Mutating a minibinder against a Frankiaceae sigma-70 factor

The target was a sigma-70 family RNA polymerase sigma factor from Frankiaceae, possibly a single domain of it: MTERADRPEPVAPAPLAPQRRSPVPADSRVVAAFSGFYREDMPRLVAFLMWLGAQPADAVEIAQDTMTEVFRRWDDLTTPKAWARTVASRAYGRRLATLREDPVDDPAASVPTPPGSTGIDALVDTHEVVALFAQLPMRQRQVMAWTFDGFTPAEISAELGLSAEAVRASLYKARATLVRLRKEADPR

The starting design was a helical minibinder of 90 residues: MFTKEELKELLKQLQKEFEKLEKMKKSGSDSDEFTRYALKIAFLIAFLLEQLEKSDGDDDDIKEIYATLIIFAKKVMAHSPDAAEFLKQL

Modelled complex:
């Protein structure tokens, strides 16, 4: 029996009841509020996608499309940061499924530098973080990407449809793997 | 954050999307679709400008990218009041 994590509340929602509003908001208050969100969150969203494995140009493109949808839905979203990650990660997942028909590129040829984190979680803010994350199983990589983006285990649990215990177990395994891989890369 | 090579690639992406916007204008496209696309272009311009603020302002390649972005910003602002308002906020 396959367990489904199929209850993400910010799934691309069904169309709202008849929309009589302008498709693109012209209200200057909405534009101002969105602009503040965009400035804070766009670089983080790009980094999040690169931690999942996206190339820089693809990460920016997916992030742009996602932010366009956040703008359109601004008044309807209560958690735009989390909604954006769910939408963007699913868009990246669809892109990966399409890429299976193309020749495999050398993943080491382009290793982007994610935007920073600080402290212990900011061990390296270069290609090493992206390369290390690429060695994690996808579930562990997802949980680590959400964690590096500042979400708590409880928030990750709600967004990924996992128990909080499953999220913490994935974090433990991921961190243990990353510590081991760093030791092997710098034995001397 | 982004290397000069990555910024140049994103600039090529911007140019391609702007060419598509110009085609939409000439064909008399739906004004809602045109406005949405102009906003998408404005979002990319804003992102690139922010990345350039973190770069070496004396670098000739960075200066050229900046000048190109300003040209695209002026053009998209002339096409869309929503894009103009967004870019003014940043």
């Amino acid at each position: 029996m396959t367990e489904r994590a199929d209850r993400p509340e910010p799934v691309a929602p069904a169309p709202l009841a008849p929309q009589r509003r302008s498709p693109v908001p012209a209200d200057s208050r909405v534009v101002a509020a969105f602009s503040g969100f965009y400035r804070e969150d766009m670089p983080r969203l790009v980094a999040f996608l690169m931690w999942l494995g996206a190339q820089p140009a693809d990460a920016v493109e997916i992030a742009q499309d996602t932010m366009t949808e956040v703008f359109r839905r601004w008044d309807d979203l209560t958690t735009p940061k989390a909604w954006a990650r769910t939408v963007a990660s699913r868009a990246y997942g669809r892109r990966l499924a399409t890429l299976r028909e193309d020749p495999v590129d050398d993943p080491a040829a382009s290793v982007p530098t994610p935007p920073g984190s600080t402290g212990i979680d900011a061990l390296v803010d270069t290609h090493e973080v992206v390369a290390l994350f690429a060695q994690l199983p996808m579930r562990q990589r997802q949980v680590m990407a959400w964690t590096f983006d500042g979400f708590t285990p409880a928030e990750i649990s709600a967004e990924l449809g996992l128990s909080a215990e499953a999220v913490r177990a994935s974090l433990y395994k991921a961190r243990a793997t990353l510590v081991r891989l760093r030791k092997e890369a710098d034995p001397r | 954050m982004f290397t000069k090579e990555e910024l140049k690639e994103l600039l090529k992406q911007l140019q391609k999307e702007f060419e598509k916007l110009e085609k939409m204008k000439k064909s008399g496209s739906d004004s809602d679709e045109f406005t949405r696309y102009a906003l998408k272009i404005a979002f990319l311009i804003a992102f690139l400008l922010e990345q350039l603020e973190k770069s070496d302002g004396d670098d000739d390649d960075i200066k050229e990218i900046y000048a190109t972005l300003i040209i695209f910003a002026k053009k998209v602002m002339a096409h869309s009041p929503d894009a103009a308002e967004f870019l003014k906020q940043l």

The site lay mainly on the target's helices. Phe34, Tyr38, Met42, Val46, Val60 and Phe71 offered a hydrophobic surface, with the charged Arg39, Asp58, Glu61, Asp65 and Arg72 nearby. The binder laid its second helix across this surface, flanked by its first and fourth. All structures and binding effects described here were computed, and none was measured. Mutations always refer to the binder, and each mutant was compared with the template, meaning the best design up to that point.

Arg36Ala + Phe86Leu ranked lower than the starting design. Alanine in the second helix removed a positive charge from beside target Arg72, but also the packing against it. Leucine in the fourth helix only grazed target Ser35, where the ring had rested on Phe34, Ser35 and Tyr38, and binder Gln89 lost its packing too. The combined losses may have outweighed any relief of repulsion, and the template was unchanged.

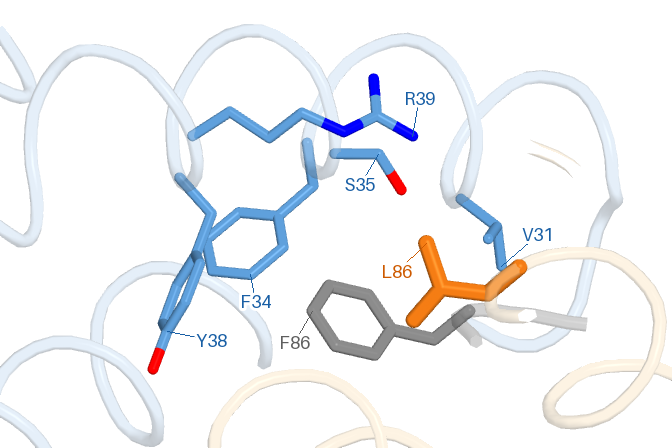
Phe86Leu beside target Phe34, Ser35 and Tyr38, with the old side chain in gray, the new one in orange and target residues in blue. Here and below, any dashes link polar atoms that lie close in one sampled model; the text goes by what most predictions agree on, which may be fewer bonds.

Glu6Lys + Gln13Glu + Phe86Tyr was predicted to weaken binding greatly, and gave no reliable model of the complex. In the template, Glu6 had leaned on target Pro56, and Gln13 had just reached target Ala57 and Glu61. A glutamate facing Glu61 could have been repelled, but the charge reversal at position 6 or the added hydroxyl at 86 could also have been responsible.

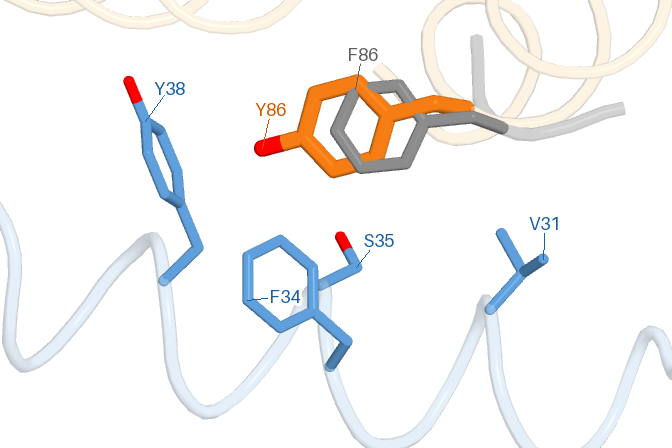
Phe86Tyr with target Val31, Phe34, Ser35 and Tyr38.

Gln13Arg + Ser55Ala was expected to help, and became the template. From the first helix, arginine packed on target Ala57 and formed salt bridges with Asp58 and Glu61, although it also approached the positive Arg95. Elsewhere, binder Glu50 gained a salt bridge to target Arg39, while Gln89 left target Ser35. Position 55, in a loop, made no lasting contact either way. A long cation meeting an acidic patch was the likeliest explanation, though the mutations were not separated.

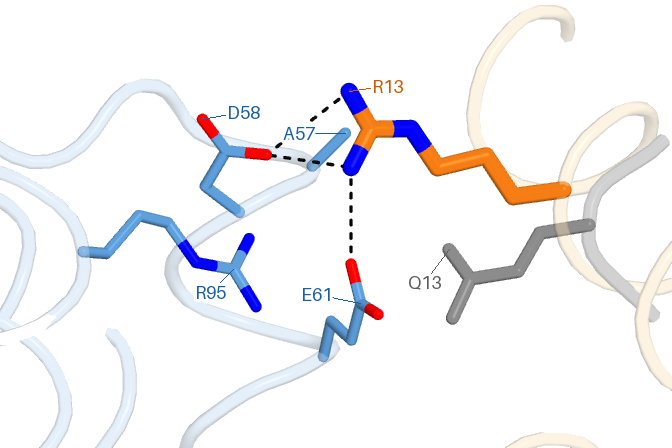
Gln13Arg among target Ala57, Asp58, Glu61 and Arg95.

Phe86Leu, now on its own, ranked higher and was carried forward. Again the ring's packing on target Phe34, Ser35 and Tyr38 disappeared, and leucine only brushed Val31 and Ser35. The contacts did not explain the gain. The same mutation had been part of a lower-ranked mutant earlier, so its effect may have depended on the accompanying mutation or on the template.

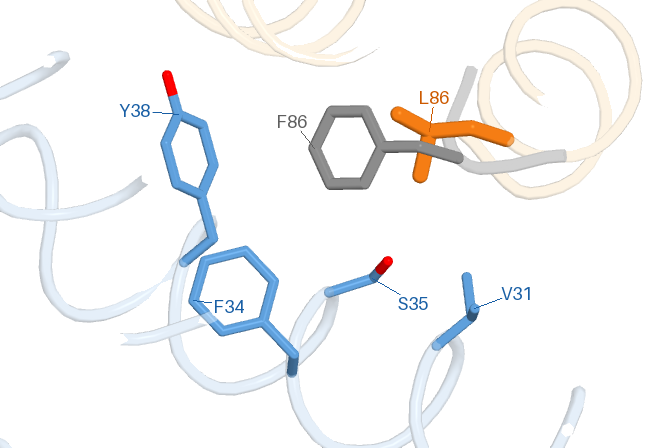
Phe86Leu with target Val31, Phe34, Ser35 and Tyr38.

Arg13Lys was predicted to weaken binding. Lysine still lay against target Ala57, but lost arginine's hydrogen bond to that residue's backbone and the salt bridges to Asp58 and Glu61. Some new packing of binder Glu50 on target Arg39 did not compensate. Since the charge was unchanged, the patch probably needed the reach and broad hydrogen-bonding head of arginine, which stayed.

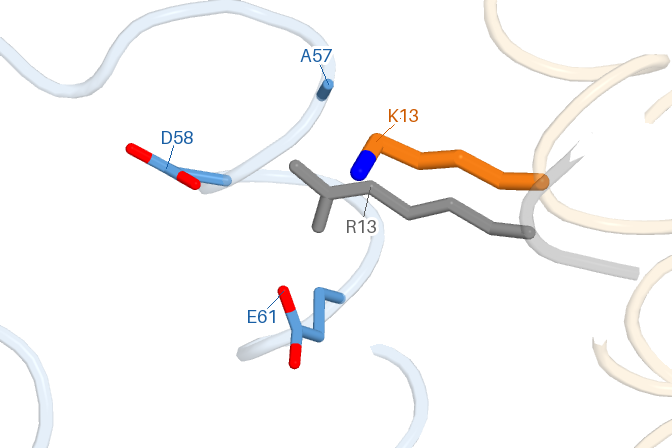
Arg13Lys facing target Ala57, Asp58 and Glu61.

Leu10Tyr + Phe47Val ranked far lower, and the binder could not be placed with confidence. Leu10, in the first helix, had sat on target Ala57 and Val60, while Phe47, in the second, had spanned target Tyr38, Met42, Pro43 and Val60. Tyrosine may have crowded the first spot, or valine left a hollow at the second and suited the helix less well.

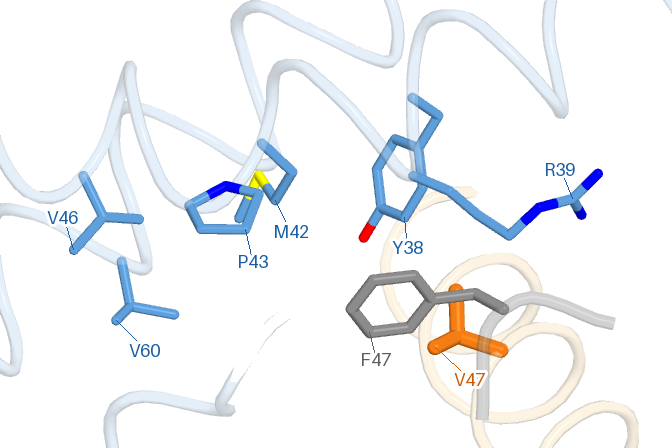
Phe47Val with target Tyr38, Met42, Pro43, Val46 and Val60.

Glu6Asp + Glu9Ala was expected to hurt badly. The visible changes along the first helix were small: aspartate still packed on target Pro56, and alanine gave up only a glancing contact with Ala57. Aspartate is shorter than glutamate and a poorer helix former, which may have mattered, but the contacts did not account for so large a drop.

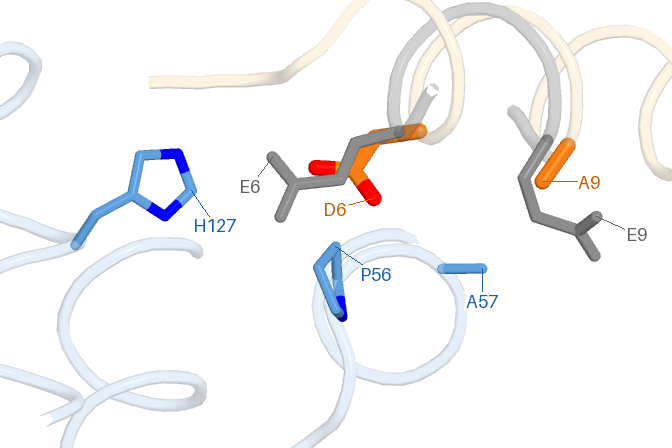
Glu6Asp + Glu9Ala near target Pro56, Ala57 and His127.

Phe2Leu + Leu10Lys + Glu50Leu was predicted to weaken binding sharply, with no dependable bound structure. Phe2, in the N-terminal loop, had covered target Val46, Pro56 and Val60. The mutant shrank that side chain, put a charge where Leu10 had met target Ala57 and Val60, and removed the acid that paired with target Arg39. Any of these could have been costly.

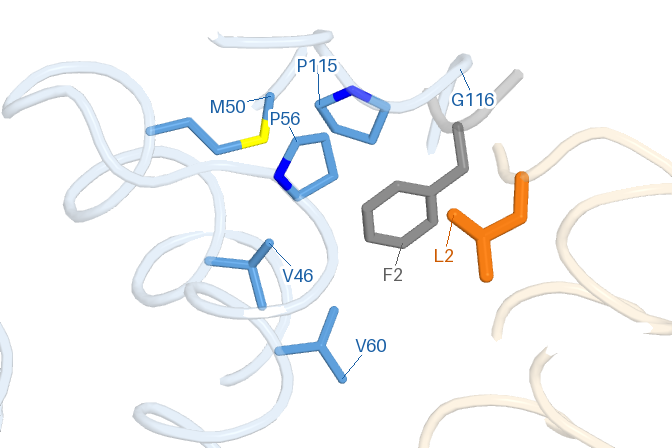
Phe2Leu with target Val46, Met50, Pro56 and Val60.

Glu5Gln + Arg36Ala + Asp58Lys ranked higher and became the template. Binder positions 5 and 58 had no persistent contact with the target before or after, and alanine again withdrew from target Arg72. Relief of repulsion between the arginines was a plausible benefit. However, Arg36Ala had also appeared in a lower-ranked mutant and was never tried alone, and the other mutations made the binder less acidic, so the credit could not be assigned.

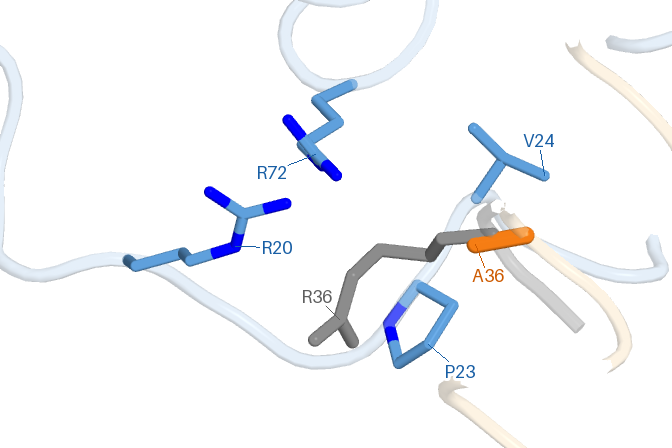
Arg36Ala with target Arg20, Pro23, Val24 and Arg72.

Ser27Asp + Leu39Val + Phe72Leu ranked about level with the template and was not adopted. Binder positions 27 and 72, in the first and third helices, stayed clear of the target. Position 39, in the second, traded a light touch on target Val24 for one on Phe71. Little interface was at stake, which fitted the unchanged result.

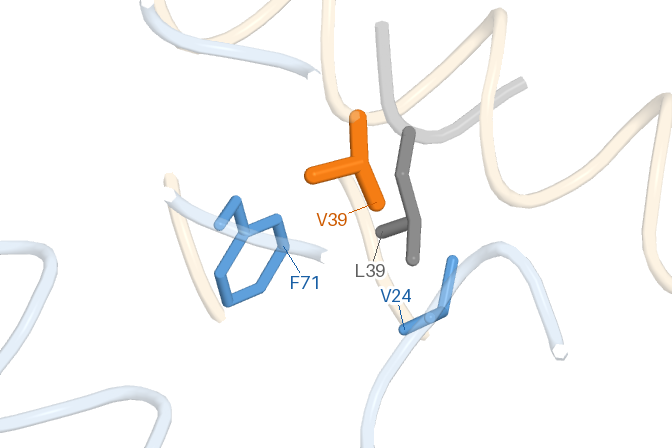
Leu39Val near target Val24 and Phe71.

Phe47Gln + Leu86Met was expected to hurt severely and left the binder's placement uncertain. Leu86 had been only marginally involved, whereas Phe47 had been seated among target Tyr38, Met42, Pro43, Val46 and Val60. A polar amide is a poor substitute for a ring on such a greasy surface. That made position 47 the stronger suspect, in keeping with the valine mutant, although neither replacement was made alone.

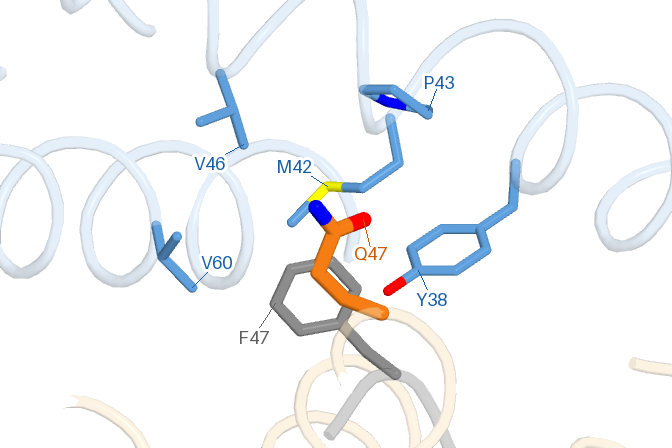
Phe47Gln among target Tyr38, Met42, Pro43, Val46 and Val60.

Phe2Met + Glu50Pro ranked far below the template. Methionine kept hold of target Pro56 and Val60 but let go of Val46. Proline abolished the salt bridge to target Arg39 and, lacking a backbone NH, may have disturbed the second helix. New contacts, from binder Glu9 to target Ala57 and from the backbone of binder Gln89 to target Arg39, did not make up the difference.

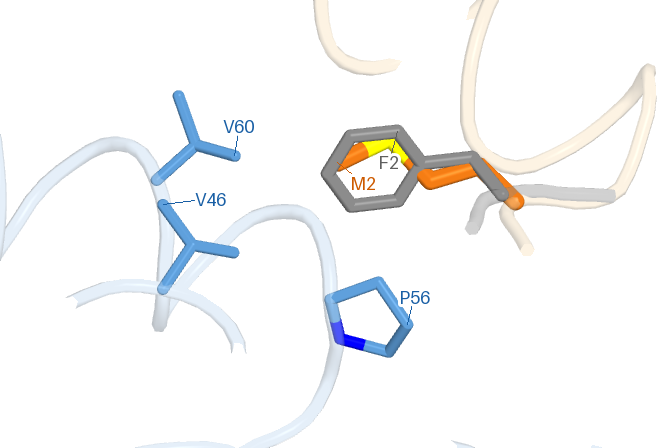
Phe2Met with target Val46, Pro56 and Val60, the old binder overlaid on the new pose.

Phe2Val + Glu6Tyr + Glu50Gln was predicted to weaken binding substantially. Valine made none of Phe2's contacts. Tyrosine stayed on target Pro56 but lacked the hydrogen bond that Glu6 made to target His127 in this template, and glutamine replaced the Arg39 salt bridge with a hydrogen bond to that residue's backbone. The binder shifted, and Phe47 came off target Tyr38. Despite added contacts, including binder Leu39 on target Phe71 and Phe43 on target Met67, the new arrangement seemed a poorer fit.

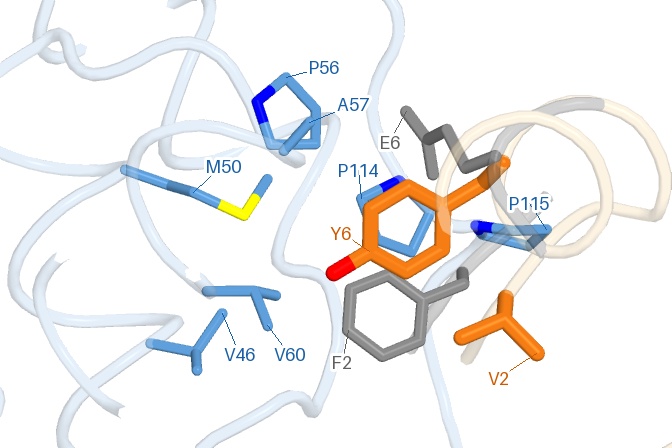
Phe2Val + Glu6Tyr with target Val46, Met50, Pro56, Ala57 and Val60.

Glu33Val + Glu50Asp ranked much lower and produced no trustworthy complex. Glu33, in the second helix, had no regular partner on the target, while Glu50 had paired with target Arg39. Aspartate kept the charge but may have been too short to reach. An effect of the branched valine on the helix could not be excluded.

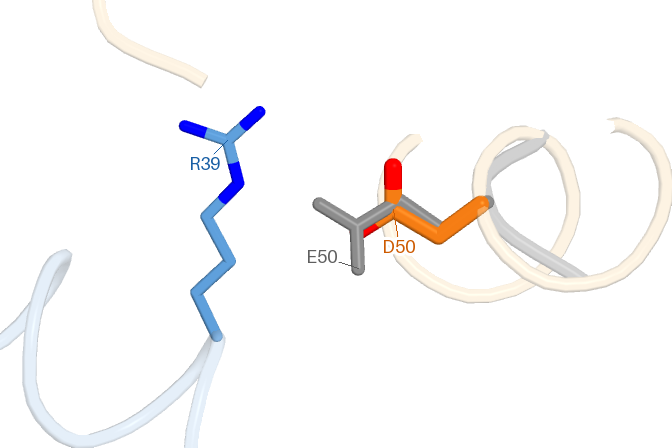
Glu50Asp and target Arg39, with the mutant overlaid on the earlier design's pose.

Glu6Tyr + Glu50Asp was expected to hurt considerably. Tyrosine packed on target Pro56 and His127 without the hydrogen bond, and aspartate lost Arg39 and merely skimmed target Pro43. Binder Phe2 left target Pro56 and Phe47 left Tyr38, while binder Leu39 and Phe43 gained packing around target Met67, Thr68 and Phe71. This suggested that the glutamates helped hold the neighbouring rings in place, and that charge alone was not enough at position 50.

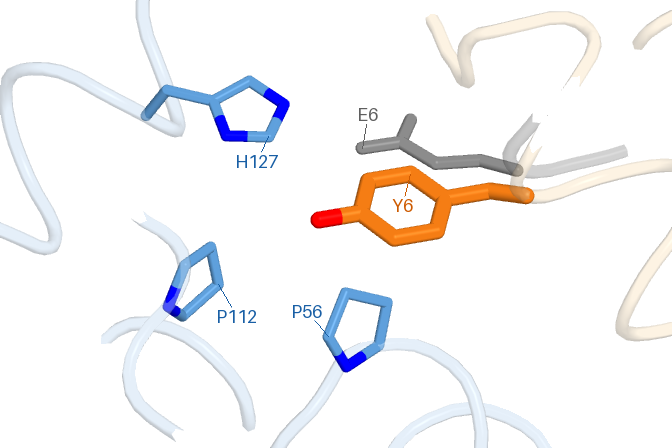
Glu6Tyr with target Pro56, Pro112 and His127, the old binder overlaid on the new pose.

The best design overall carried Glu5Gln + Gln13Arg + Arg36Ala + Ser55Ala + Asp58Lys + Phe86Leu. It ranked far higher than the starting design, and its interface was predicted with confidence.

Its sequence was: MFTKQELKELLKRLQKEFEKLEKMKKSGSDSDEFTAYALKIAFLIAFLLEQLEKADGKDDDIKEIYATLIIFAKKVMAHSPDAAELLKQL

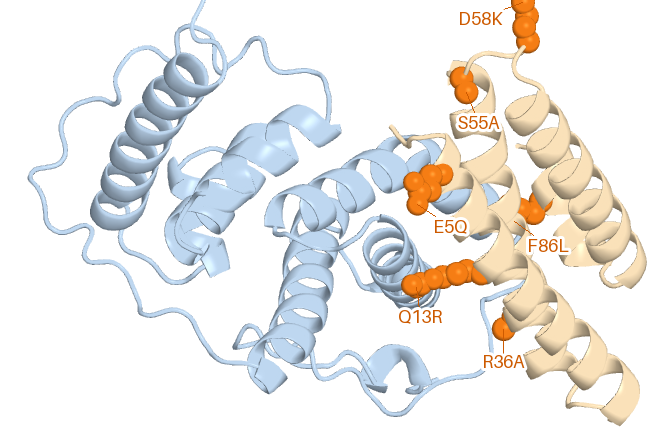
The final complex, with the target in pale blue, the binder in pale orange and the side chains that differ from the start as orange spheres.

For this target, the predictions favored a hydrophobic centre: Phe47 over target Tyr38, Met42, Pro43, Val46 and Val60, Phe2 over Val46, Pro56 and Val60, and Leu10 on Ala57 and Val60. Around it they favored long charged side chains, with Arg13 reaching target Asp58 and Glu61, Glu50 reaching target Arg39, and Glu6 lying on Pro56 and bonding to His127. Binder Phe43, against target Phe34, Tyr38 and Phe71, and Lys40, paired with target Asp65, also carried the modelled interface but were never mutated. Leucine was preferred to phenylalanine at 86, and the arginine at 36 was dispensable.

The predictions argued against lysine at 13, smaller or polar replacements for the rings at 2 and 47, tyrosine or lysine at 10, and shortening or replacing the glutamates at 6 and 50. Only the preferences at 13 and 86 were shown by single mutations, and the rest were inferred from mutants that changed several residues at once.